# Tuning a minibinder against an IclR-type helix-turn-helix protein

Target, an HTH iclR-type domain-containing protein from Alphaproteobacteria: MEEQQIRTIVQTQIIECLNRFYAIETGMWGGPLHALIIRTVIAGENQGRLYDLSAIANVLDLPLSTVHRKVRELEGMEFLYRQRDGRSTYLRPTSRTCVEMDKSFDEMVGTLRRLYRSPAALMK

Starting binder, 68 residues: RRFFFDFTKGLIVFVAFITIIPYKDGDFDVLDEISNDQIGELLEAASKGVSFDEFRARVERYRAEARQ

The site is largely helical. The target's Cys17, Phe21, Phe105, Met108 and Leu112 form a hydrophobic patch, with Asp102 and Asp106 toward one end and Val10, Arg113 and Tyr116 toward the other. The binder meets it with two helices and their neighboring loops.

All structures, and all verdicts on whether a change helps binding, are computed rather than measured. Each round alters the parent sequence, the best binder so far. Changed residues are the binder's, and the partners they touch are the target's.

## The N-terminal loop and helix 1

Round 1 makes F7W in helix 1, where Phe7 rests against the target's Phe21, Phe105 and Met108. Relative to the parent sequence, F7W makes the predicted interaction weaker. Trp7 keeps Phe21 and Met108 but loses Phe105, suggesting that the larger ring fits less well.

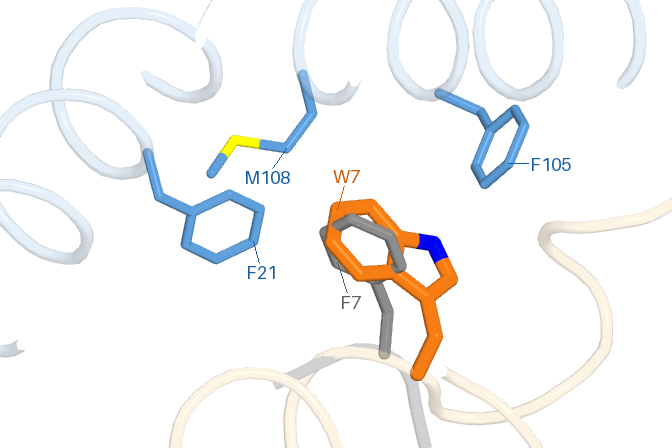
F7W beside target Phe21, Phe105 and Met108, with the old side chain gray, the new one orange and target residues blue. These views use one predicted model apiece and draw its polar contacts as dashes; a bond that most other predictions lack is treated as absent in the text.

Round 2 is R2M+F4Y+L11Y+V15A. Arg2 forms a salt bridge with target Asp106, Phe4 hydrogen-bonds through its backbone to Asn46, Leu11 sits in the hydrophobic patch, and Val15 touches Gln13, Ile14 and Cys17. Predicted affinity declines steeply, and no reliable bound arrangement emerges. Losing a charge while reshaping two packed side chains may be too disruptive.

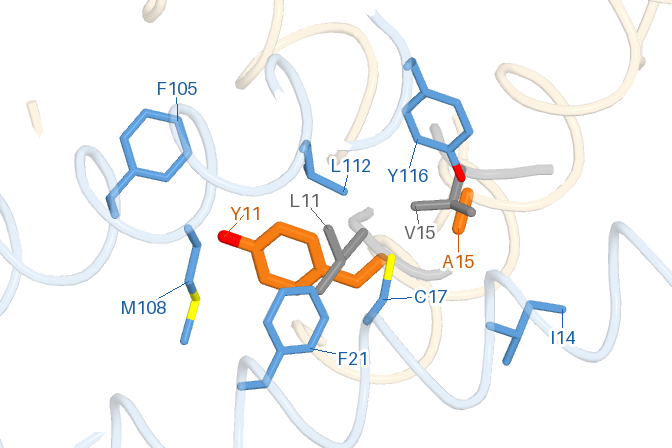
L11Y and V15A near target Cys17, Phe21, Leu112 and Tyr116.

Round 3, R2L+F7V+L11I+I12R, replaces Arg2, Phe7 and Leu11 along with Ile12, which lies against target Ile14 and Leu18. The set weakens modelled binding. Leu2 cannot form the salt bridge, Val7 and Arg12 only graze the target, and Ile11 shifts to Cys17 and Leu18. Thinner hydrophobic packing probably contributes.

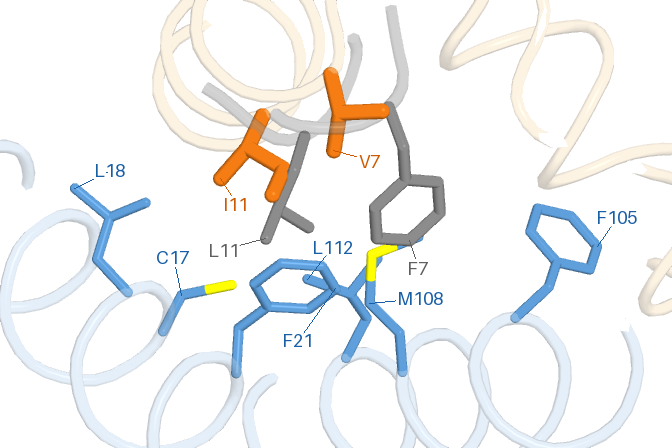
L11I and F7V near target Cys17, Leu18, Phe21 and Phe105.

Round 4 tries L11W alone, replacing contacts with target Cys17, Phe21, Met108 and Leu112. The predicted interaction is neither clearly stronger nor weaker. Trp11 touches Phe21, Phe105 and Met108, while the binder's Phe7 loses both phenylalanines. The new ring seems to take over its neighbor's job. The parent sequence stays.

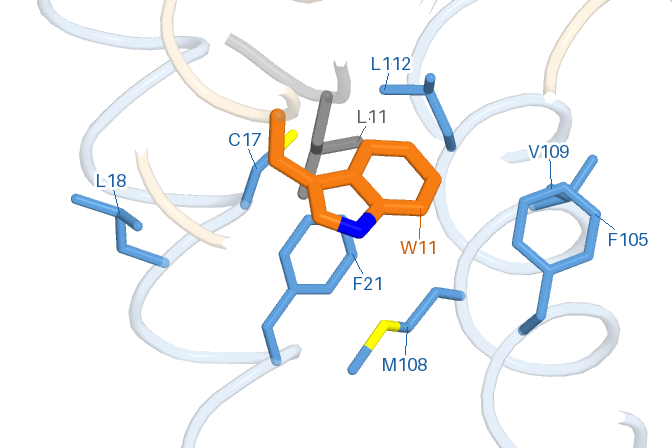
L11W among target Phe21, Phe105, Met108 and Leu112.

Round 5 is R2K+F4V+F5Y+I18L. Arg2 touches target Asp102, Phe105 and Asp106, Phe4 meets Asn46, Phe5 brushes it, and Ile18 leans on Tyr116. Computed affinity falls far below that of the parent sequence. The complex cannot be modelled with confidence, so contacts do not explain why such mostly conservative changes cost so much.

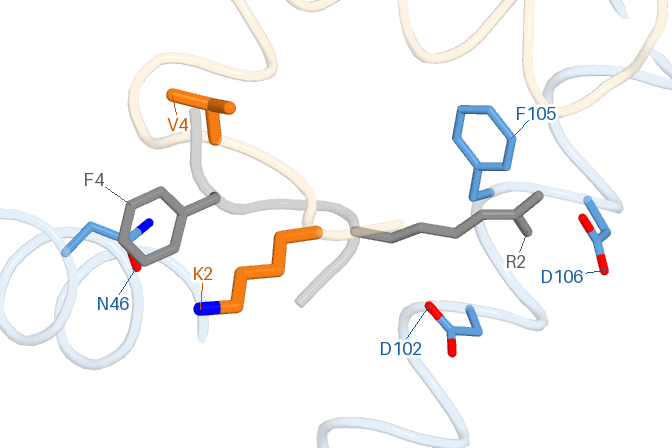
F4V and R2K, laid onto the earlier pose, near target Asn46, Asp102, Phe105 and Asp106.

## The far end of helix 1 and the connecting loop

Round 6 makes F28Y+I34L+E44A. In the loop, Phe28 touches target Pro119 and Ala120, and Ile34's backbone bonds to Arg113. Glu44 in helix 2 has no lasting partner. Together the changes weaken predicted binding. Leu34 keeps the bond, but Tyr28 loses Ala120. Contacts elsewhere both appear and vanish, leaving the cause uncertain.

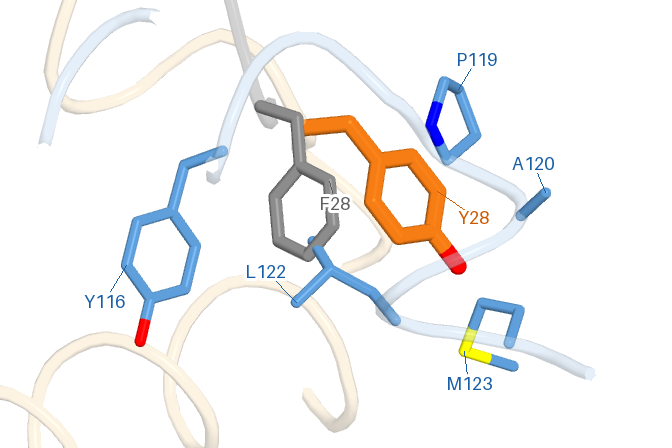
F28Y near target Tyr116, Pro119 and Ala120.

Round 7 is A16M, at a helix 1 position that just reaches target Val10 and Ile14. The modelled interaction is about as strong as before. Met16 settles against Val10, but this peripheral contact apparently adds little, and the change is not kept.

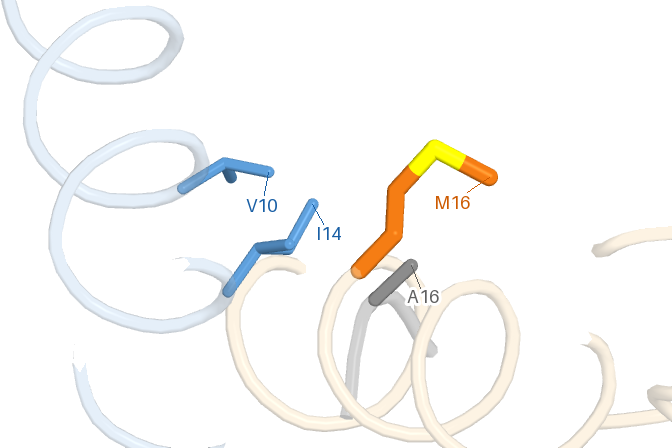
A16M beside target Val10 and Ile14.

Round 8, F5M+L11P+F28W+I34V, revisits Phe5 near target Asn46, Leu11 in the patch, Phe28 on Pro119 and Ala120, and Ile34 by Arg113. Predicted affinity declines, with no trustworthy placement of the binder. Proline lacks the backbone NH that a helix needs, making Pro11 a plausible but unproven cause.

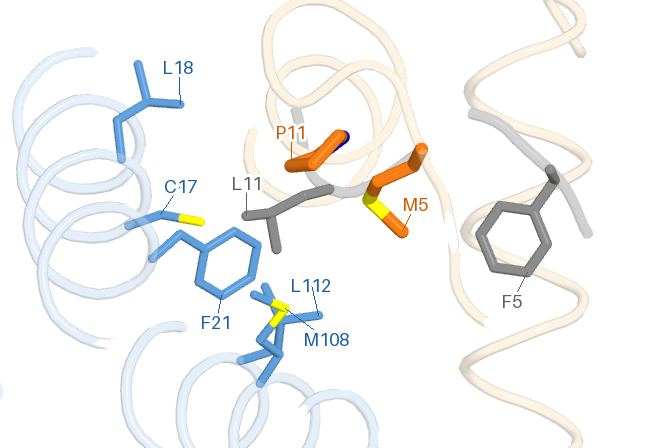
L11P and F5M, with target Cys17, Phe21, Met108 and Leu112.

Round 9 makes P22Q in helix 1, where Pro22 has no consistent target contact. P22Q strengthens predicted binding and enters the parent sequence. Gln22 lies against target Tyr116, and the binder's Lys24 gains a salt bridge to Glu3. The gain may come from the new contacts, from a more regular helix without proline, or both.

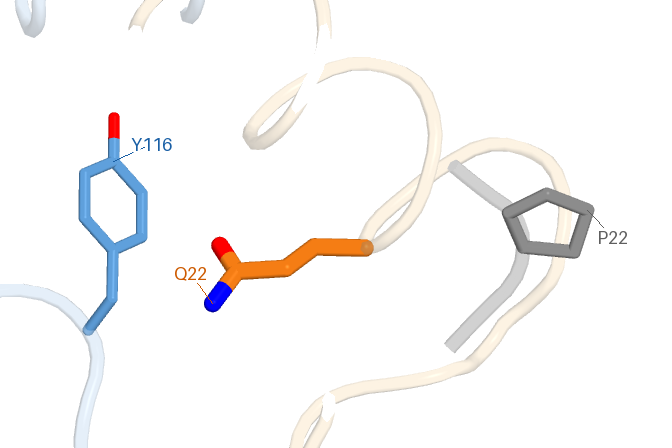
P22Q beside target Tyr116, with the old binder laid onto the new pose.

## The hydrophobic patch and its flanks

Round 10 is F3H+Y23L+G40F. Phe3 touches target Phe105, Tyr23 touches Ile9, and Gly40 in helix 2 has no regular partner. The three make the computed interaction stronger and are carried forward. His3 reaches Cys98, Met101 and Phe105, with a backbone bond to Asn46. Leu23 spans Met1, Ile6 and Ile9, while Phe40 covers Phe105 and Val109. Broader coverage of nonpolar surface probably helps, though no single change can be credited.

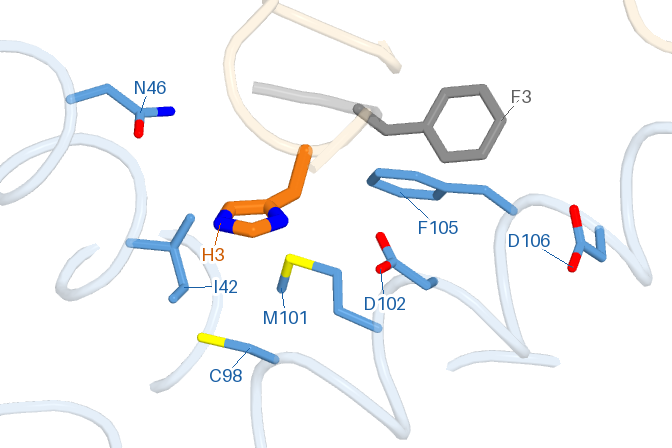
F3H near target Asn46, Cys98, Met101 and Phe105.

Round 11 tries L11M, with Leu11 now against target Phe21, Met108 and Leu112. Predicted affinity drops sharply. Met11 turns toward Cys17 and Leu18, keeping Phe21 but abandoning Met108 and Leu112. Tryptophan, tolerated in an earlier parent sequence, kept Met108, so where this side chain points may matter more than its size.

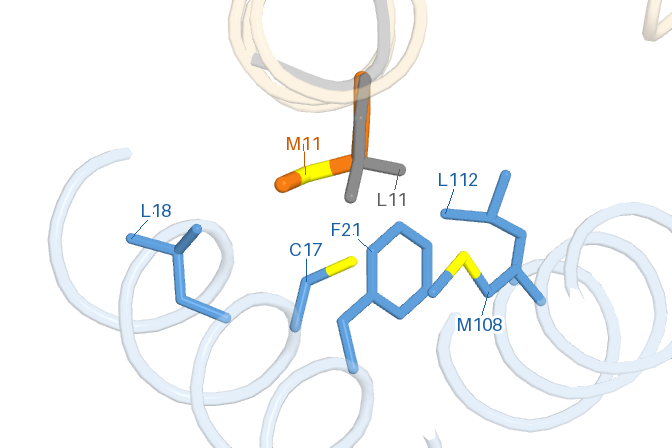
L11M among target Cys17, Leu18, Phe21, Met108 and Leu112.

Round 12 makes L23I+K24Y+D32Y. Leu23 touches target Met1, Ile6 and Ile9, Lys24 touches Ile6, and the loop's Asp32 hydrogen-bonds to Ser118. The combination greatly weakens modelled binding. Ile23 and Tyr24 keep the same partners, and Tyr32 moves to Arg113 and Arg117. Elsewhere, the binder's Ile12 loses Leu18 and its Phe40 loses Val109. These shifts do not readily explain so large a drop.

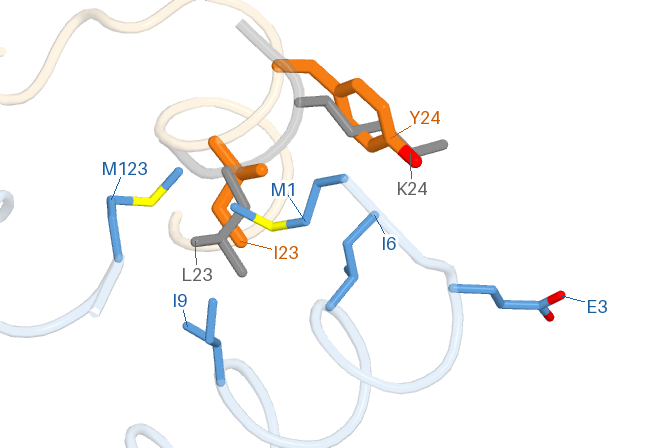
L23I and K24Y near target Met1, Glu3, Ile6 and Ile9.

Round 13 is F14L+D32F+I34F. Phe14 rests on target Leu112, Asp32 bonds to Ser118, and Ile34's backbone bonds to Arg113. Relative to the parent sequence, the predicted interaction is weaker. Leu14 hardly reaches Leu112, Phe32 lies against Arg113, Tyr116 and Arg117, and Phe34 keeps the backbone bond. The smaller residue at 14 may cost packing, and an aromatic at 32 may suit nearby arginines less than an acid does.

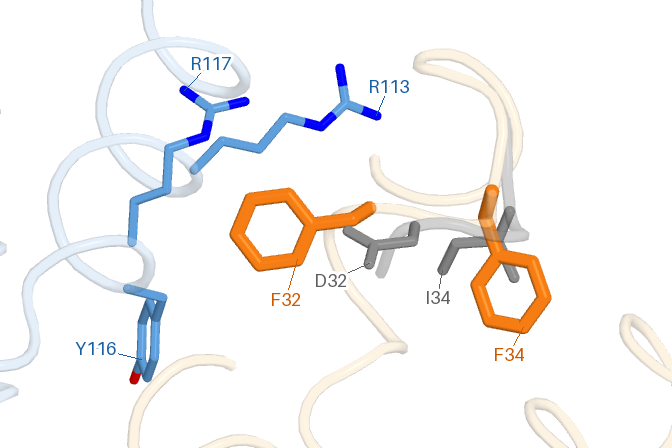
D32F and I34F near target Arg113, Tyr116 and Arg117, with the old binder laid onto the new pose.

## Polar contacts around the patch

Round 14 makes F4N+L43M+D53E+A64E. Phe4 now only skims target Asn46, and Leu43 in helix 2 only skims Val109. Asp53 and Ala64 in helix 3 have no sustained target contacts. Predicted affinity improves, and all four join the parent sequence. Asn4 meets Asn46, Met43 reaches Phe105, and the glutamates stay off the interface. The binder's Arg1 gains a salt bridge to Asp106 and its His3 a hydrogen bond to Asp102, suggesting a better-seated N-terminus.

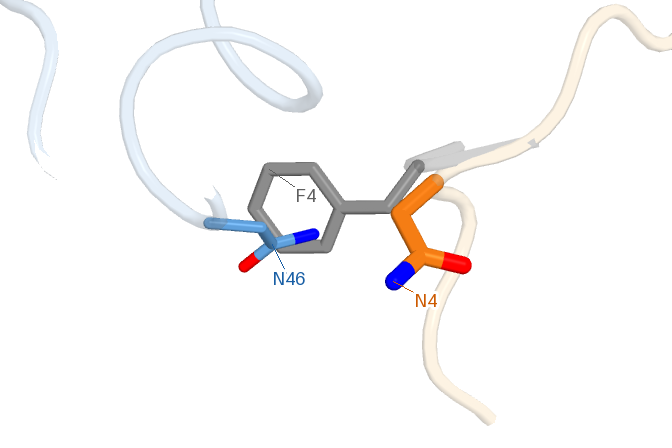
F4N beside target Asn46, with the old binder laid onto the new pose.

Round 15 is T19K in helix 1, where Thr19 touches target Val10 and hydrogen-bonds to Tyr116. T19K severely weakens predicted binding. Lys19 touches both residues but lacks the hydrogen bond. The binder shifts, and its distant Arg1 loses Asp102 and Phe105. A long, charged side chain probably cannot fit where the compact threonine does.

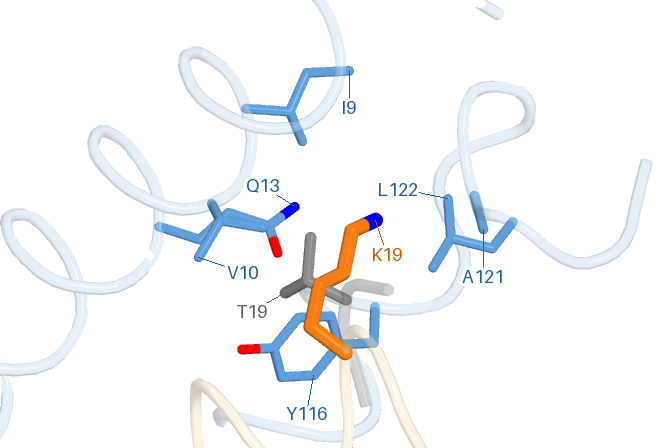
T19K near target Val10, Gln13 and Tyr116.

Round 16 makes R1H+I20W+N36V. Arg1 forms salt bridges with target Asp102 and Asp106, and Ile20 grazes Val10. Asn36 in helix 2 touches Val109 and hydrogen-bonds to Asp106 and Arg113. The computed interaction becomes weaker. Trp20 gains Glu3, Ile6 and Arg7, but His1 scarcely meets Asp102 and Val36 keeps only Val109. The lost polar bonds likely outweigh the added packing.

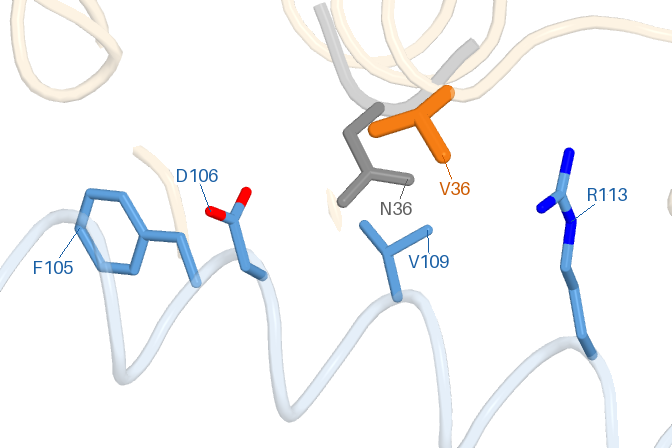
N36V near target Asp106, Val109 and Arg113.

## The whole interface

The best design comes from round 14 and carries F3H+F4N+P22Q+Y23L+G40F+L43M+D53E+A64E. It is predicted to bind far better than the starting binder, with a confidently modelled interface.

Final sequence: RRHNFDFTKGLIVFVAFITIIQLKDGDFDVLDEISNDQIFELMEAASKGVSFEEFRARVERYREEARQ

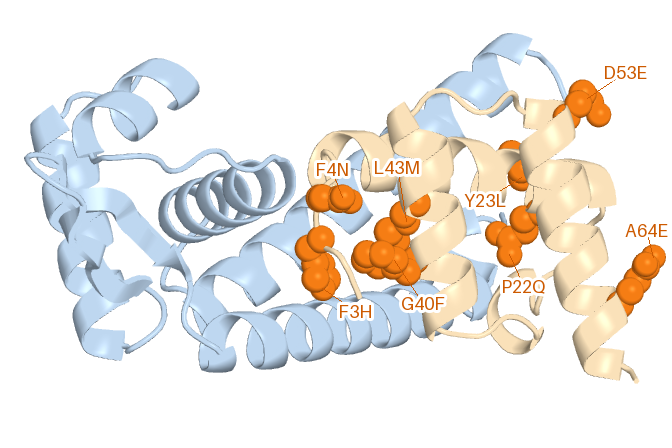
The final complex, with the target pale blue, the binder pale orange and side chains that differ from the start as orange spheres.

The predictions favor a fitted hydrophobic center. The binder's Phe7, Leu11 and Phe14 cover the target's Phe21, Phe105, Met108 and Leu112, while Ile12 and Val15 meet Ile14 and its neighbors. From helix 2, Ile39, Phe40 and Met43 close around target Phe105, and Leu23 in helix 1 covers the target's nonpolar N-terminus.

Around that center, the models favor matched polar groups. The binder's Arg1 and His3 face the acidic Asp102 region, Asn36 links target Asp106 and Arg113, and Asp32 pairs with target Arg117. Target Tyr116 takes a hydrogen bond from the small Thr19 and another, to its backbone, from Gln22.

The clearest things to avoid, each tested alone, are tryptophan at 7, methionine at 11, lysine at 19 and proline at 22. Combined changes also caution against trading polar partners for bulk, since extra contact alone does not reliably improve predicted binding.